The target was the DNA sulfur modification protein DndE from Pseudomonas.

Target sequence: MIDRVRLTAAAKNQLITIKKRTGIVHYNSICRHAMCISLSASSDLVVERLSFSEGLEIDWSVLTGGNEELYINIIKASLGKEDVSEELLKDMATAHIHRGLSYIFSRPDNELFSSALLG

Starting binder sequence: NRLAELLKKAIKSQKSIDPETAEKIAEFLEKVFGGEPVDPEEYLKDEDEANRPVFREVFDIAAALQ

Predicted complex (target, then binder):
């Protein structure tokens, strides 16, 4: 079971910038949107070693808005596996959030607001 | 749509959701990602309170990424 997700200092800065650009109240909404964008991408996810110095931690229950099982099952479905270690689930969630934040950060402002997850 | 397929699989794997409810959500997803106008309240009004949070989240994800 995932207890929390850690963000790098760079991802934290992206998140702060996205919040400012969008006016979205909660970081967790931005992170959920980021994760879904990354999951919807056809590109293979590359899991990299990350340094979390000066970063941010978010409880999984807070990040998922209480839908912890749903997001675990989305990640498992994306891997095509039912039996996935807690460590791999956490690594995949972390990687998807980081990739999604990078994608959003790179978008022009007029493309950021089409998400119900932003509510 | 890749996310739509992932959501369908994830819902069917939910331990907290009975198969009938999972099928309702899958039908709802087919309509939303197929571009049909759907009223999520029509699917929610007869649902058990325990099912409403997951149903609402699935709708919110689908709306966000159209």
């Amino acid at each position: 079971m995932i207890d929390r997700v850690r963000l790098t200092a760079a991802a934290k800065n992206q998140l702060i910038t996205i919040k400012k650009r969008t006016g979205i109240v909660h970081y967790n909404s931005i992170c959920r949107h980021a994760m879904c964008i990354s999951l919807s991408a056809s590109s293979d996810l590359v899991v990299e070693r990350l340094s979390f110095s000066e970063g941010l931690e978010i409880d999984w229950s807070v990040l998922t808005g209480g839908n912890e099982e749903l997001y675990i099952n989305i990640i498992k479905a994306s891997l095509g596996k039912e039996d996935v270690s807690e460590e791999l689930l956490k690594d995949m969630a972390t990687a998807h959030i980081h990739r999604g934040l990078s994608y959003i950060f790179s978008r022009p402002d007029n493309e950021l607001f089409s998400s119900a997850l932003l509510g | 749509n890749r996310l739509a397929e992932l959501l369908k699989k994830a819902i069917k794997s939910q331990k907290s959701i009975d198969p009938e409810t999972a099928e309702k959500i899958a039908e709802f997803l087919e309509k939303v990602f197929g571009g049909e106008p759907v009223d999520p309240e029509e699917y929610l009004k007869d649902e058990d309170e325990a099912n409403r949070p997951v149903f609402r989240e699935v709708f919110d994800i689908a709306a966000a990424l159209q």

All structures and effects reported here came from computational prediction, not from measurement.

## Design 1

Mutating binder leucine 3 to arginine and leucine 7 to tyrosine gave a large predicted loss against the starting binder, the initial reference. Arg3 packed against target Ser40, which Leu3 had only grazed, and Tyr7 kept the contact with target Ile74. Binder Arg2, however, lost its hold on target Leu39 and Ser40, suggesting that the larger side chains disturbed the seating of helix 1.

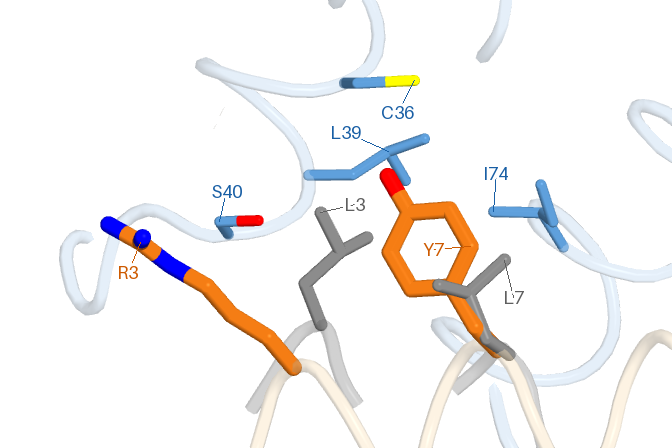
Leucine 3 to arginine and leucine 7 to tyrosine near target Cys36, Leu39, Ser40 and Ile74, with old side chains gray, new ones orange and target residues blue. Here and below, any dashes link polar atoms that lie close in one sampled model; the text counts only contacts that most of the models share.

## Design 2

With leucine 6 changed to tryptophan and glutamine 14 to asparagine, the binder underperformed in silico. Trp6 retained the helix 1 packing on target Leu39, Ala77 and Ser78 and added a hydrogen bond to the Ala77 backbone. The shorter Asn14, in the following loop, kept target Glu69 but no longer reached Leu70 or Asn73. Binder Arg2 also lost its contacts, so either mutation could have been responsible.

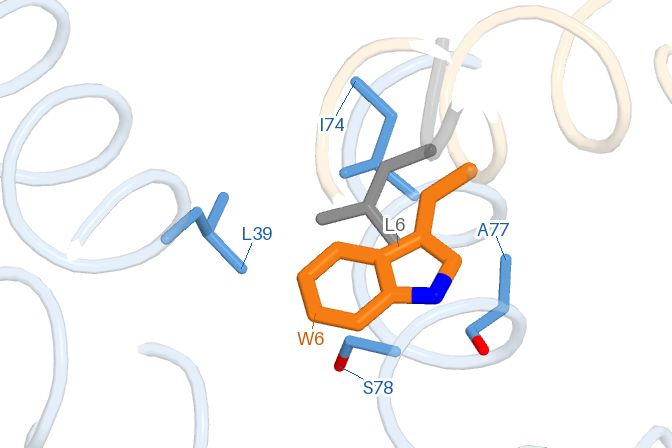
Leucine 6 to tryptophan beside target Leu39, Ile74, Ala77 and Ser78.

## Design 3

Glutamine 14 to leucine with serine 16 to asparagine was predicted to be harmless. Leu14 gave up hydrogen bonds to target Leu70 and Asn73 but still packed on Glu69 and Leu70, while Asn16 lost the serine's bond to Glu69. These polar contacts appeared dispensable in this combination.

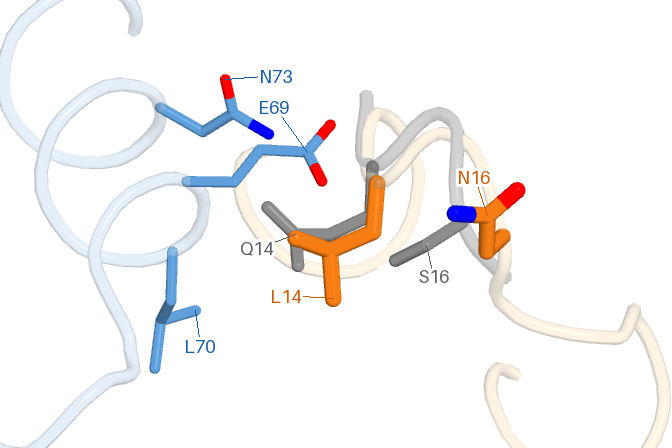
Glutamine 14 to leucine and serine 16 to asparagine near target Glu69, Leu70 and Asn73.

## Design 4

Alanine 10 to serine and valine 54 to lysine were together expected to hurt. Ser10 added a hydrogen bond to the target's Leu70 backbone, while binder Gln14 lost its bonds to that backbone and Asn73, possibly through competition. In helix 4, Lys54 lacked the valine's nonpolar contact with target Leu70.

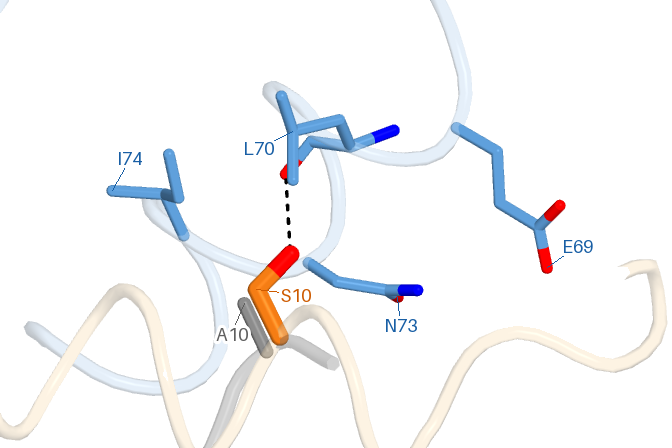
Alanine 10 to serine among target Glu69, Leu70, Asn73 and Ile74.

## Design 5

Changing proline 40 to leucine in helix 3 and aspartate 60 to glutamine in helix 4 produced a predicted gain. Neither position touched the target consistently before or after, so the contacts did not explain the result. Both mutations were carried into the new reference.

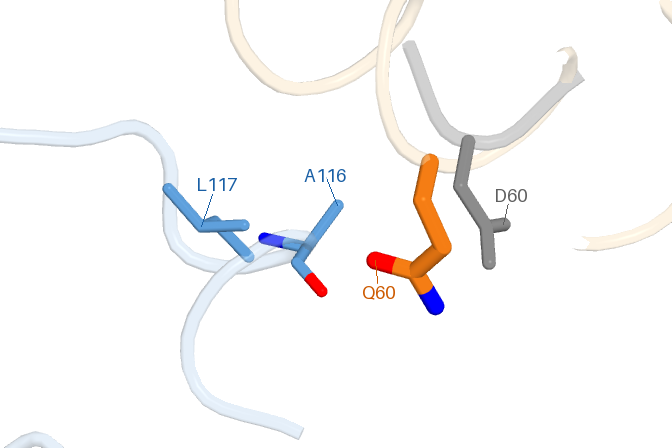
Aspartate 60 to glutamine near target Ala116 and Leu117.

## Design 6

Alanine 64 to methionine, in helix 4, was predicted to be neutral. Alanine had packed on target His33 and Leu117, whereas methionine contacted His33, Cys36 and Ala116. The site evidently had room for a longer side chain, but the reference was kept.

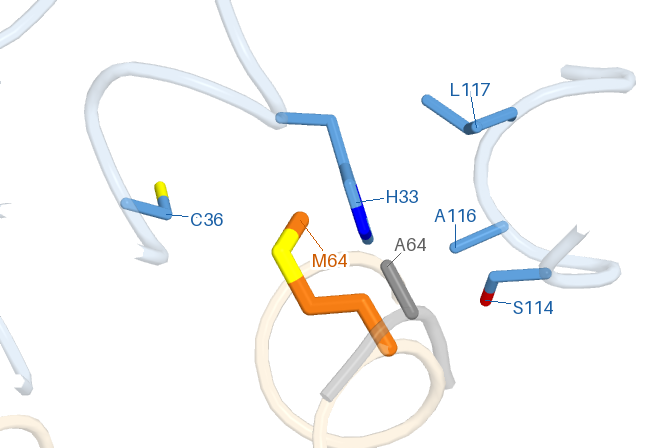
Alanine 64 to methionine near target His33, Cys36, Ala116 and Leu117.

## Design 7

Lysine 15 to proline combined with glutamate 57 to threonine was predicted to be very harmful. Glu57, in helix 4, had formed a salt bridge with target Arg32, hydrogen-bonded to Asn67 and Tyr71, and packed on Asn67, Leu70 and Tyr71. The short, uncharged threonine retained only Asn67. Proline, which has no backbone NH, also lost the loop's backbone bond to target Glu69.

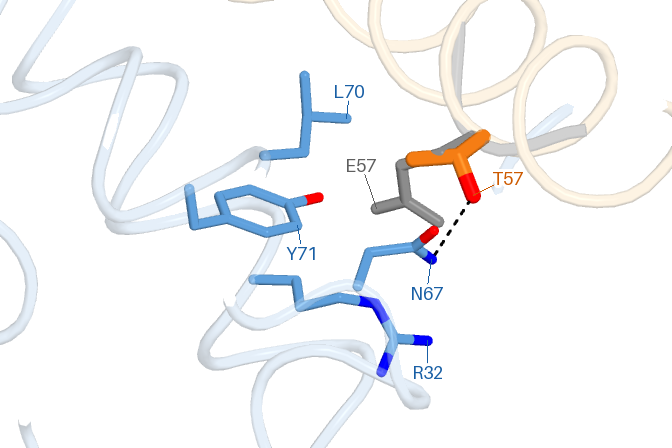
Glutamate 57 to threonine beside target Arg32, Asn67, Leu70 and Tyr71.

## Design 8

Glutamine 14 to lysine with alanine 64 to leucine led to a predicted loss. Lys14 formed a salt bridge with target Glu69 but left Leu70 and Asn73, and Leu64 added packing on target Ile37 and Phe113. Like Asn14, and unlike the tolerated Leu14, lysine missed target Leu70, which may have contributed.

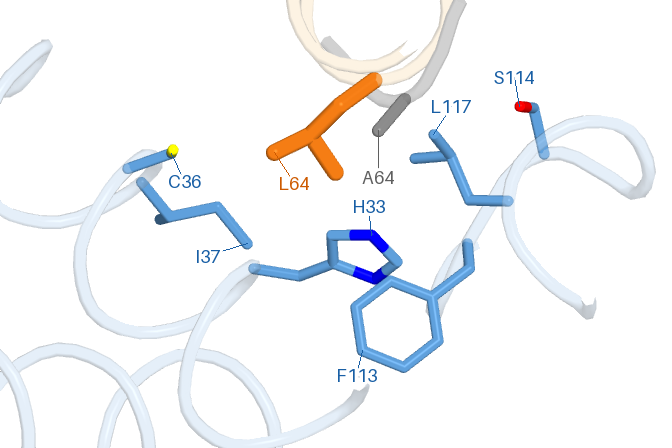
Alanine 64 to leucine among target His33, Ile37, Phe113 and Leu117.

## Design 9

On its own, glutamate 57 to isoleucine was expected to hurt severely. Isoleucine packed only on target Asn67, losing Arg32, Leu70 and Tyr71. This single mutation suggested that the site needed glutamate's reach and its charged, hydrogen-bonding carboxylate.

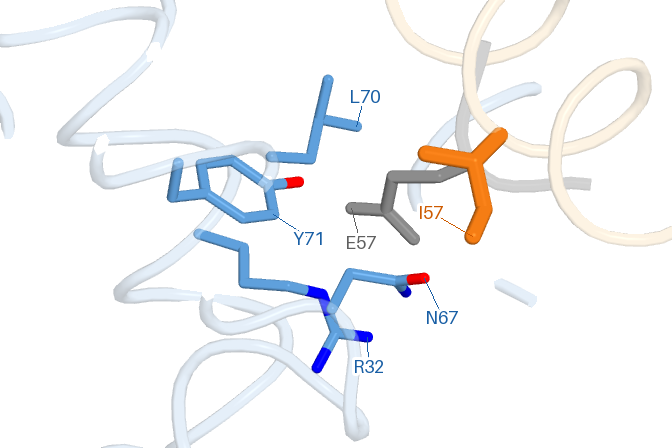
Glutamate 57 to isoleucine beside target Arg32, Asn67, Leu70 and Tyr71.

## Design 10

The binder carrying arginine 2 to histidine and valine 54 to threonine underperformed the reference in silico. Arg2 had hydrogen-bonded to the target's Leu39 backbone and packed on Ser40, but the shorter histidine merely brushed them. Position 54 was marginal with either residue, making the loss at position 2 the likelier cause.

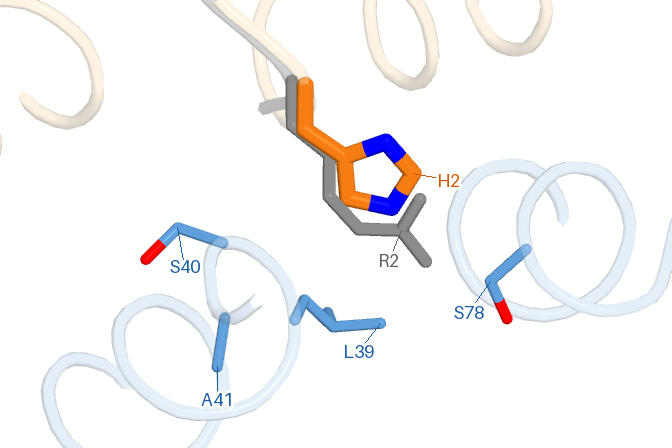
Arginine 2 to histidine near target Leu39, Ser40 and Ala41.

## Design 11

A large predicted loss followed the mutation of glutamate 57 to proline. Only packing on target Asn67 survived. Proline can distort a helix, but the similar result with isoleucine pointed to the missing Arg32 salt bridge and Tyr71 hydrogen bond as a shared cause.

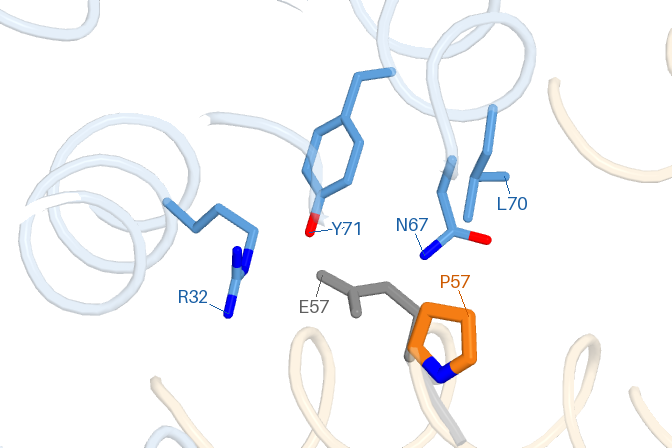
Glutamate 57 to proline beside target Arg32, Asn67, Leu70 and Tyr71.

## Design 12

Leucine 7 to isoleucine was predicted to be harmless. Both isomers packed from helix 1 onto target Ile74, as suited an aliphatic contact. Binder Gln14 lost touch with target Leu70 at no evident cost, so that contact was not always required.

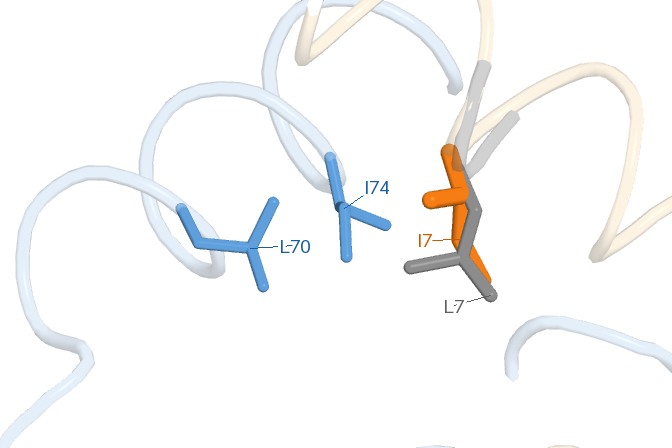
Leucine 7 to isoleucine near target Leu70 and Ile74.

## Design 13

Proline 53 to methionine, in helix 4, was predicted to be helpful. Proline had scarcely reached target Asn67, whereas methionine packed on Gly66 in the same loop. Glycine leaves its backbone exposed, and the longer side chain plausibly covered it. This design became the reference.

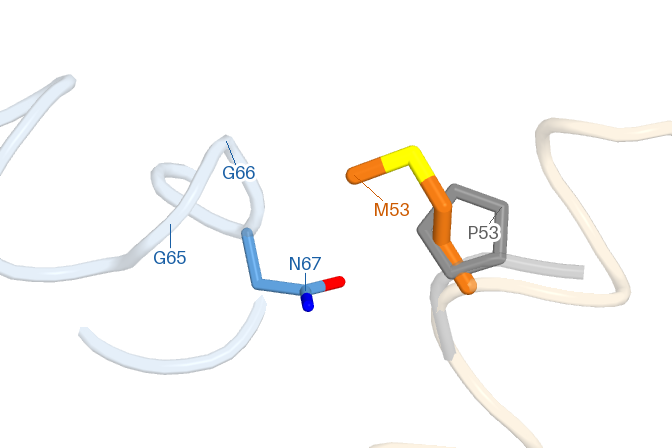
Proline 53 to methionine against target Gly65, Gly66 and Asn67.

## Design 14

Leucine 6 to valine together with isoleucine 61 to asparagine was expected to hurt badly. The smaller Val6 lost target Leu39 and Ala77, contacting Ile74 and Ser78 instead. Asn61, in helix 4, stayed on target Cys36 and hydrogen-bonded to Tyr71. Both mutations reduced hydrophobic bulk, which the new bond apparently could not offset.

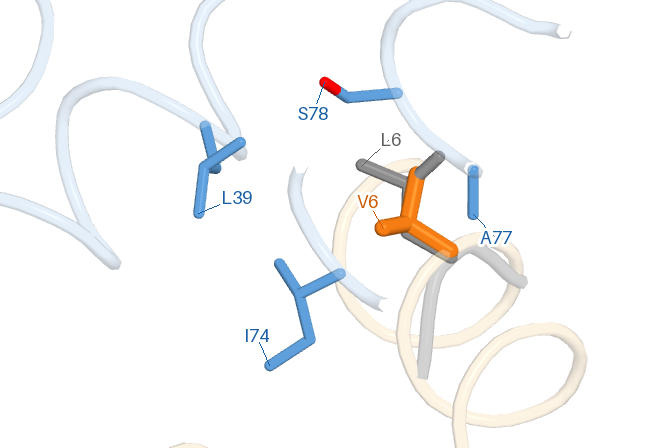
Leucine 6 to valine near target Leu39, Ile74, Ala77 and Ser78.

## Design 15

Alanine 64 to leucine alone made no appreciable predicted difference and was not retained. Leucine added target Cys36 and Ala116 to the existing His33 contact, while binder Leu65 lost target Ile37. This tolerance suggested that Lys14 had caused the loss in design 8.

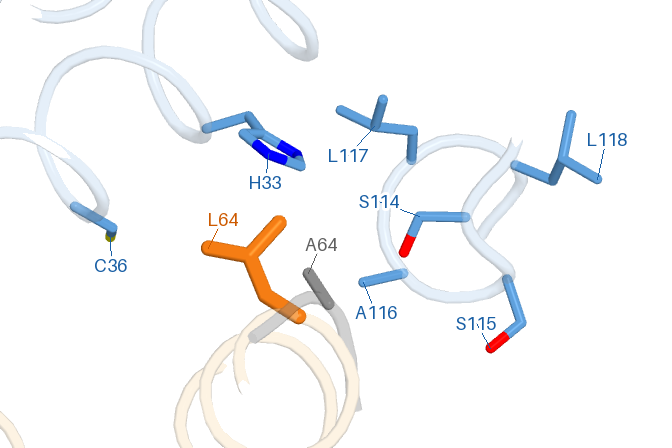
Alanine 64 to leucine near target His33, Cys36, Ala116 and Leu117.

## Design 16

Lysine 15 to tyrosine with glutamate 57 to proline was predicted to be strongly harmful. Tyr15 lost the backbone bond to target Glu69, Pro57 lost Arg32 and Tyr71, and the binder shifted on the target. Because Pro57 alone had been so costly, the tyrosine's effect could not be judged.

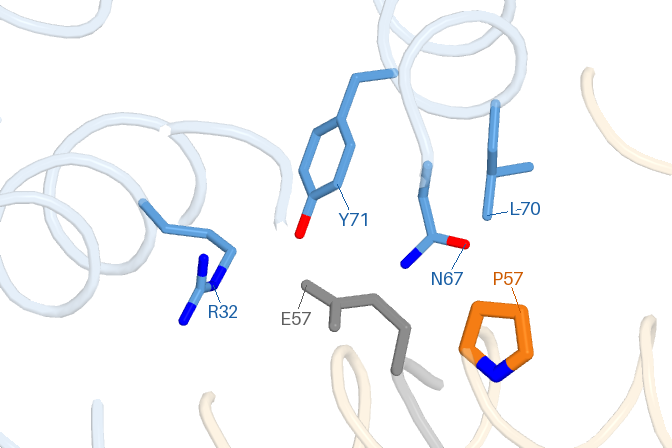
Glutamate 57 to proline near target Arg32, Asn67, Leu70 and Tyr71.

## Design 17

With glutamine 14 mutated to methionine and alanine 64 to methionine, the binder outperformed the reference in silico. Met14 packed on target Glu69 and Leu70 without the glutamine's hydrogen bonds, and Met64 added target Cys36 to His33. Flexible nonpolar side chains may have suited both sites. Met64 had been neutral on an earlier reference, but Met14 was never tested alone, so the gain belonged to the pair. Both entered the reference.

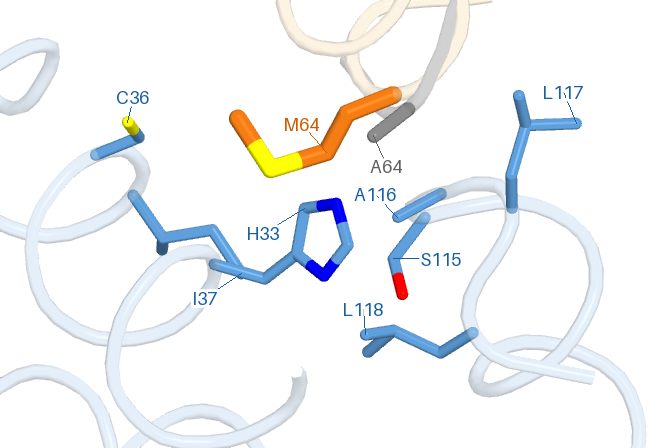
Alanine 64 to methionine near target His33, Cys36 and Ile37.

## Design 18

Leucine 3 to glutamate plus lysine 15 to proline resulted in a predicted loss. Leu3 had packed on target Cys36, whereas the charged Glu3 lay against Ser40, and binder Arg2 switched its backbone partner from target Leu39 to Ser40. Pro15 again lost the bond to target Glu69. Either mutation could have accounted for the decline.

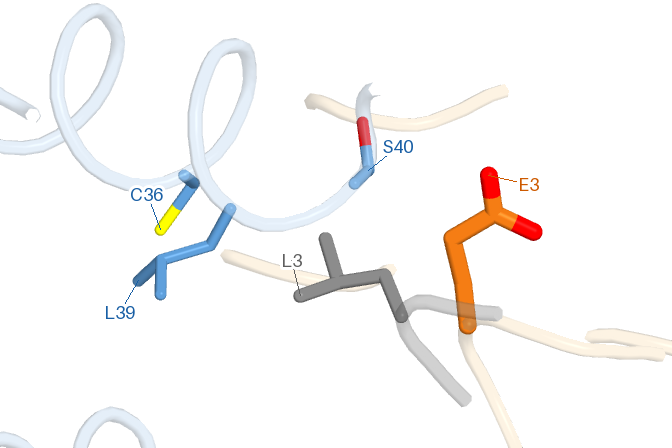
Leucine 3 to glutamate near target Cys36, Leu39 and Ser40.

## Design 19

Methionine 53 to leucine was expected neither to help nor to hurt. Leucine preserved the packing on target Gly66 and the backbone hydrogen bond to Asn67 that the reference now made, and also packed on Asn67. Either nonpolar residue seemed adequate, and methionine was kept.

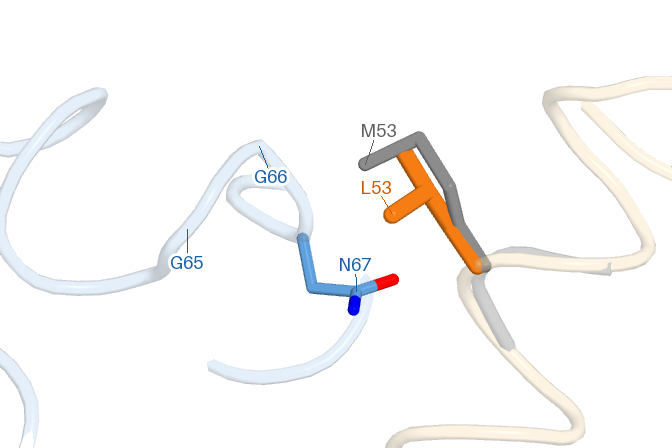
Methionine 53 to leucine against target Gly65, Gly66 and Asn67.

## Final design and target preferences

Design 17 was the best overall, with a large predicted gain over the start and a confidently modelled interface. It carried Met14, Leu40, Met53, Gln60 and Met64.

Final binder sequence: NRLAELLKKAIKSMKSIDPETAEKIAEFLEKVFGGEPVDLEEYLKDEDEANRMVFREVFQIAAMLQ

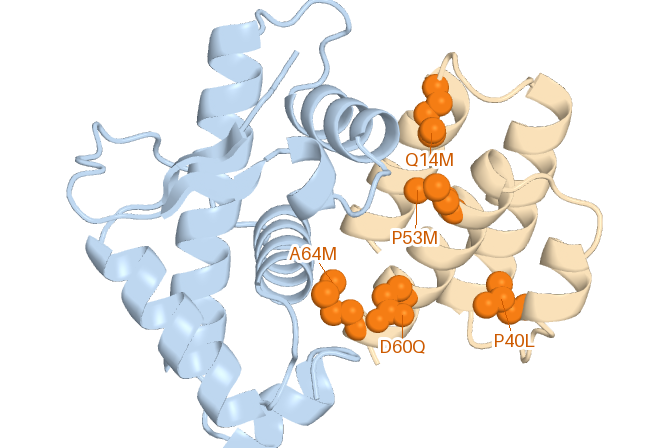
The final complex, with the target pale blue, the binder pale orange and side chains that differ from the start as orange spheres.

The predictions most clearly favored glutamate at binder position 57, pairing with target Arg32 and hydrogen-bonding to Tyr71. Every design that replaced it suffered a large predicted loss.

Around this anchor, they favored nonpolar binder residues: methionine or leucine at 53 on target Gly66, leucine or isoleucine at 7 on Ile74, Leu6 on Ala77 and Ser78, Ala10 on Asn73 and Ile74, and Leu3 and Ile61 on Cys36. Methionine at 14, against target Glu69 and Leu70, helped in combination with methionine at 64, a tolerant position beside target His33. The best design also kept binder Arg2 bonded to the target's Leu39 backbone and the backbone of binder Lys15 bonded to target Glu69.

On the weaker evidence of paired mutations, the predictions argued against charge at binder position 3, proline at 15, shorter residues at 2 and 6, and polar replacements at 10, 14 and 61. New hydrogen bonds or salt bridges did not rescue designs that gave up existing packing.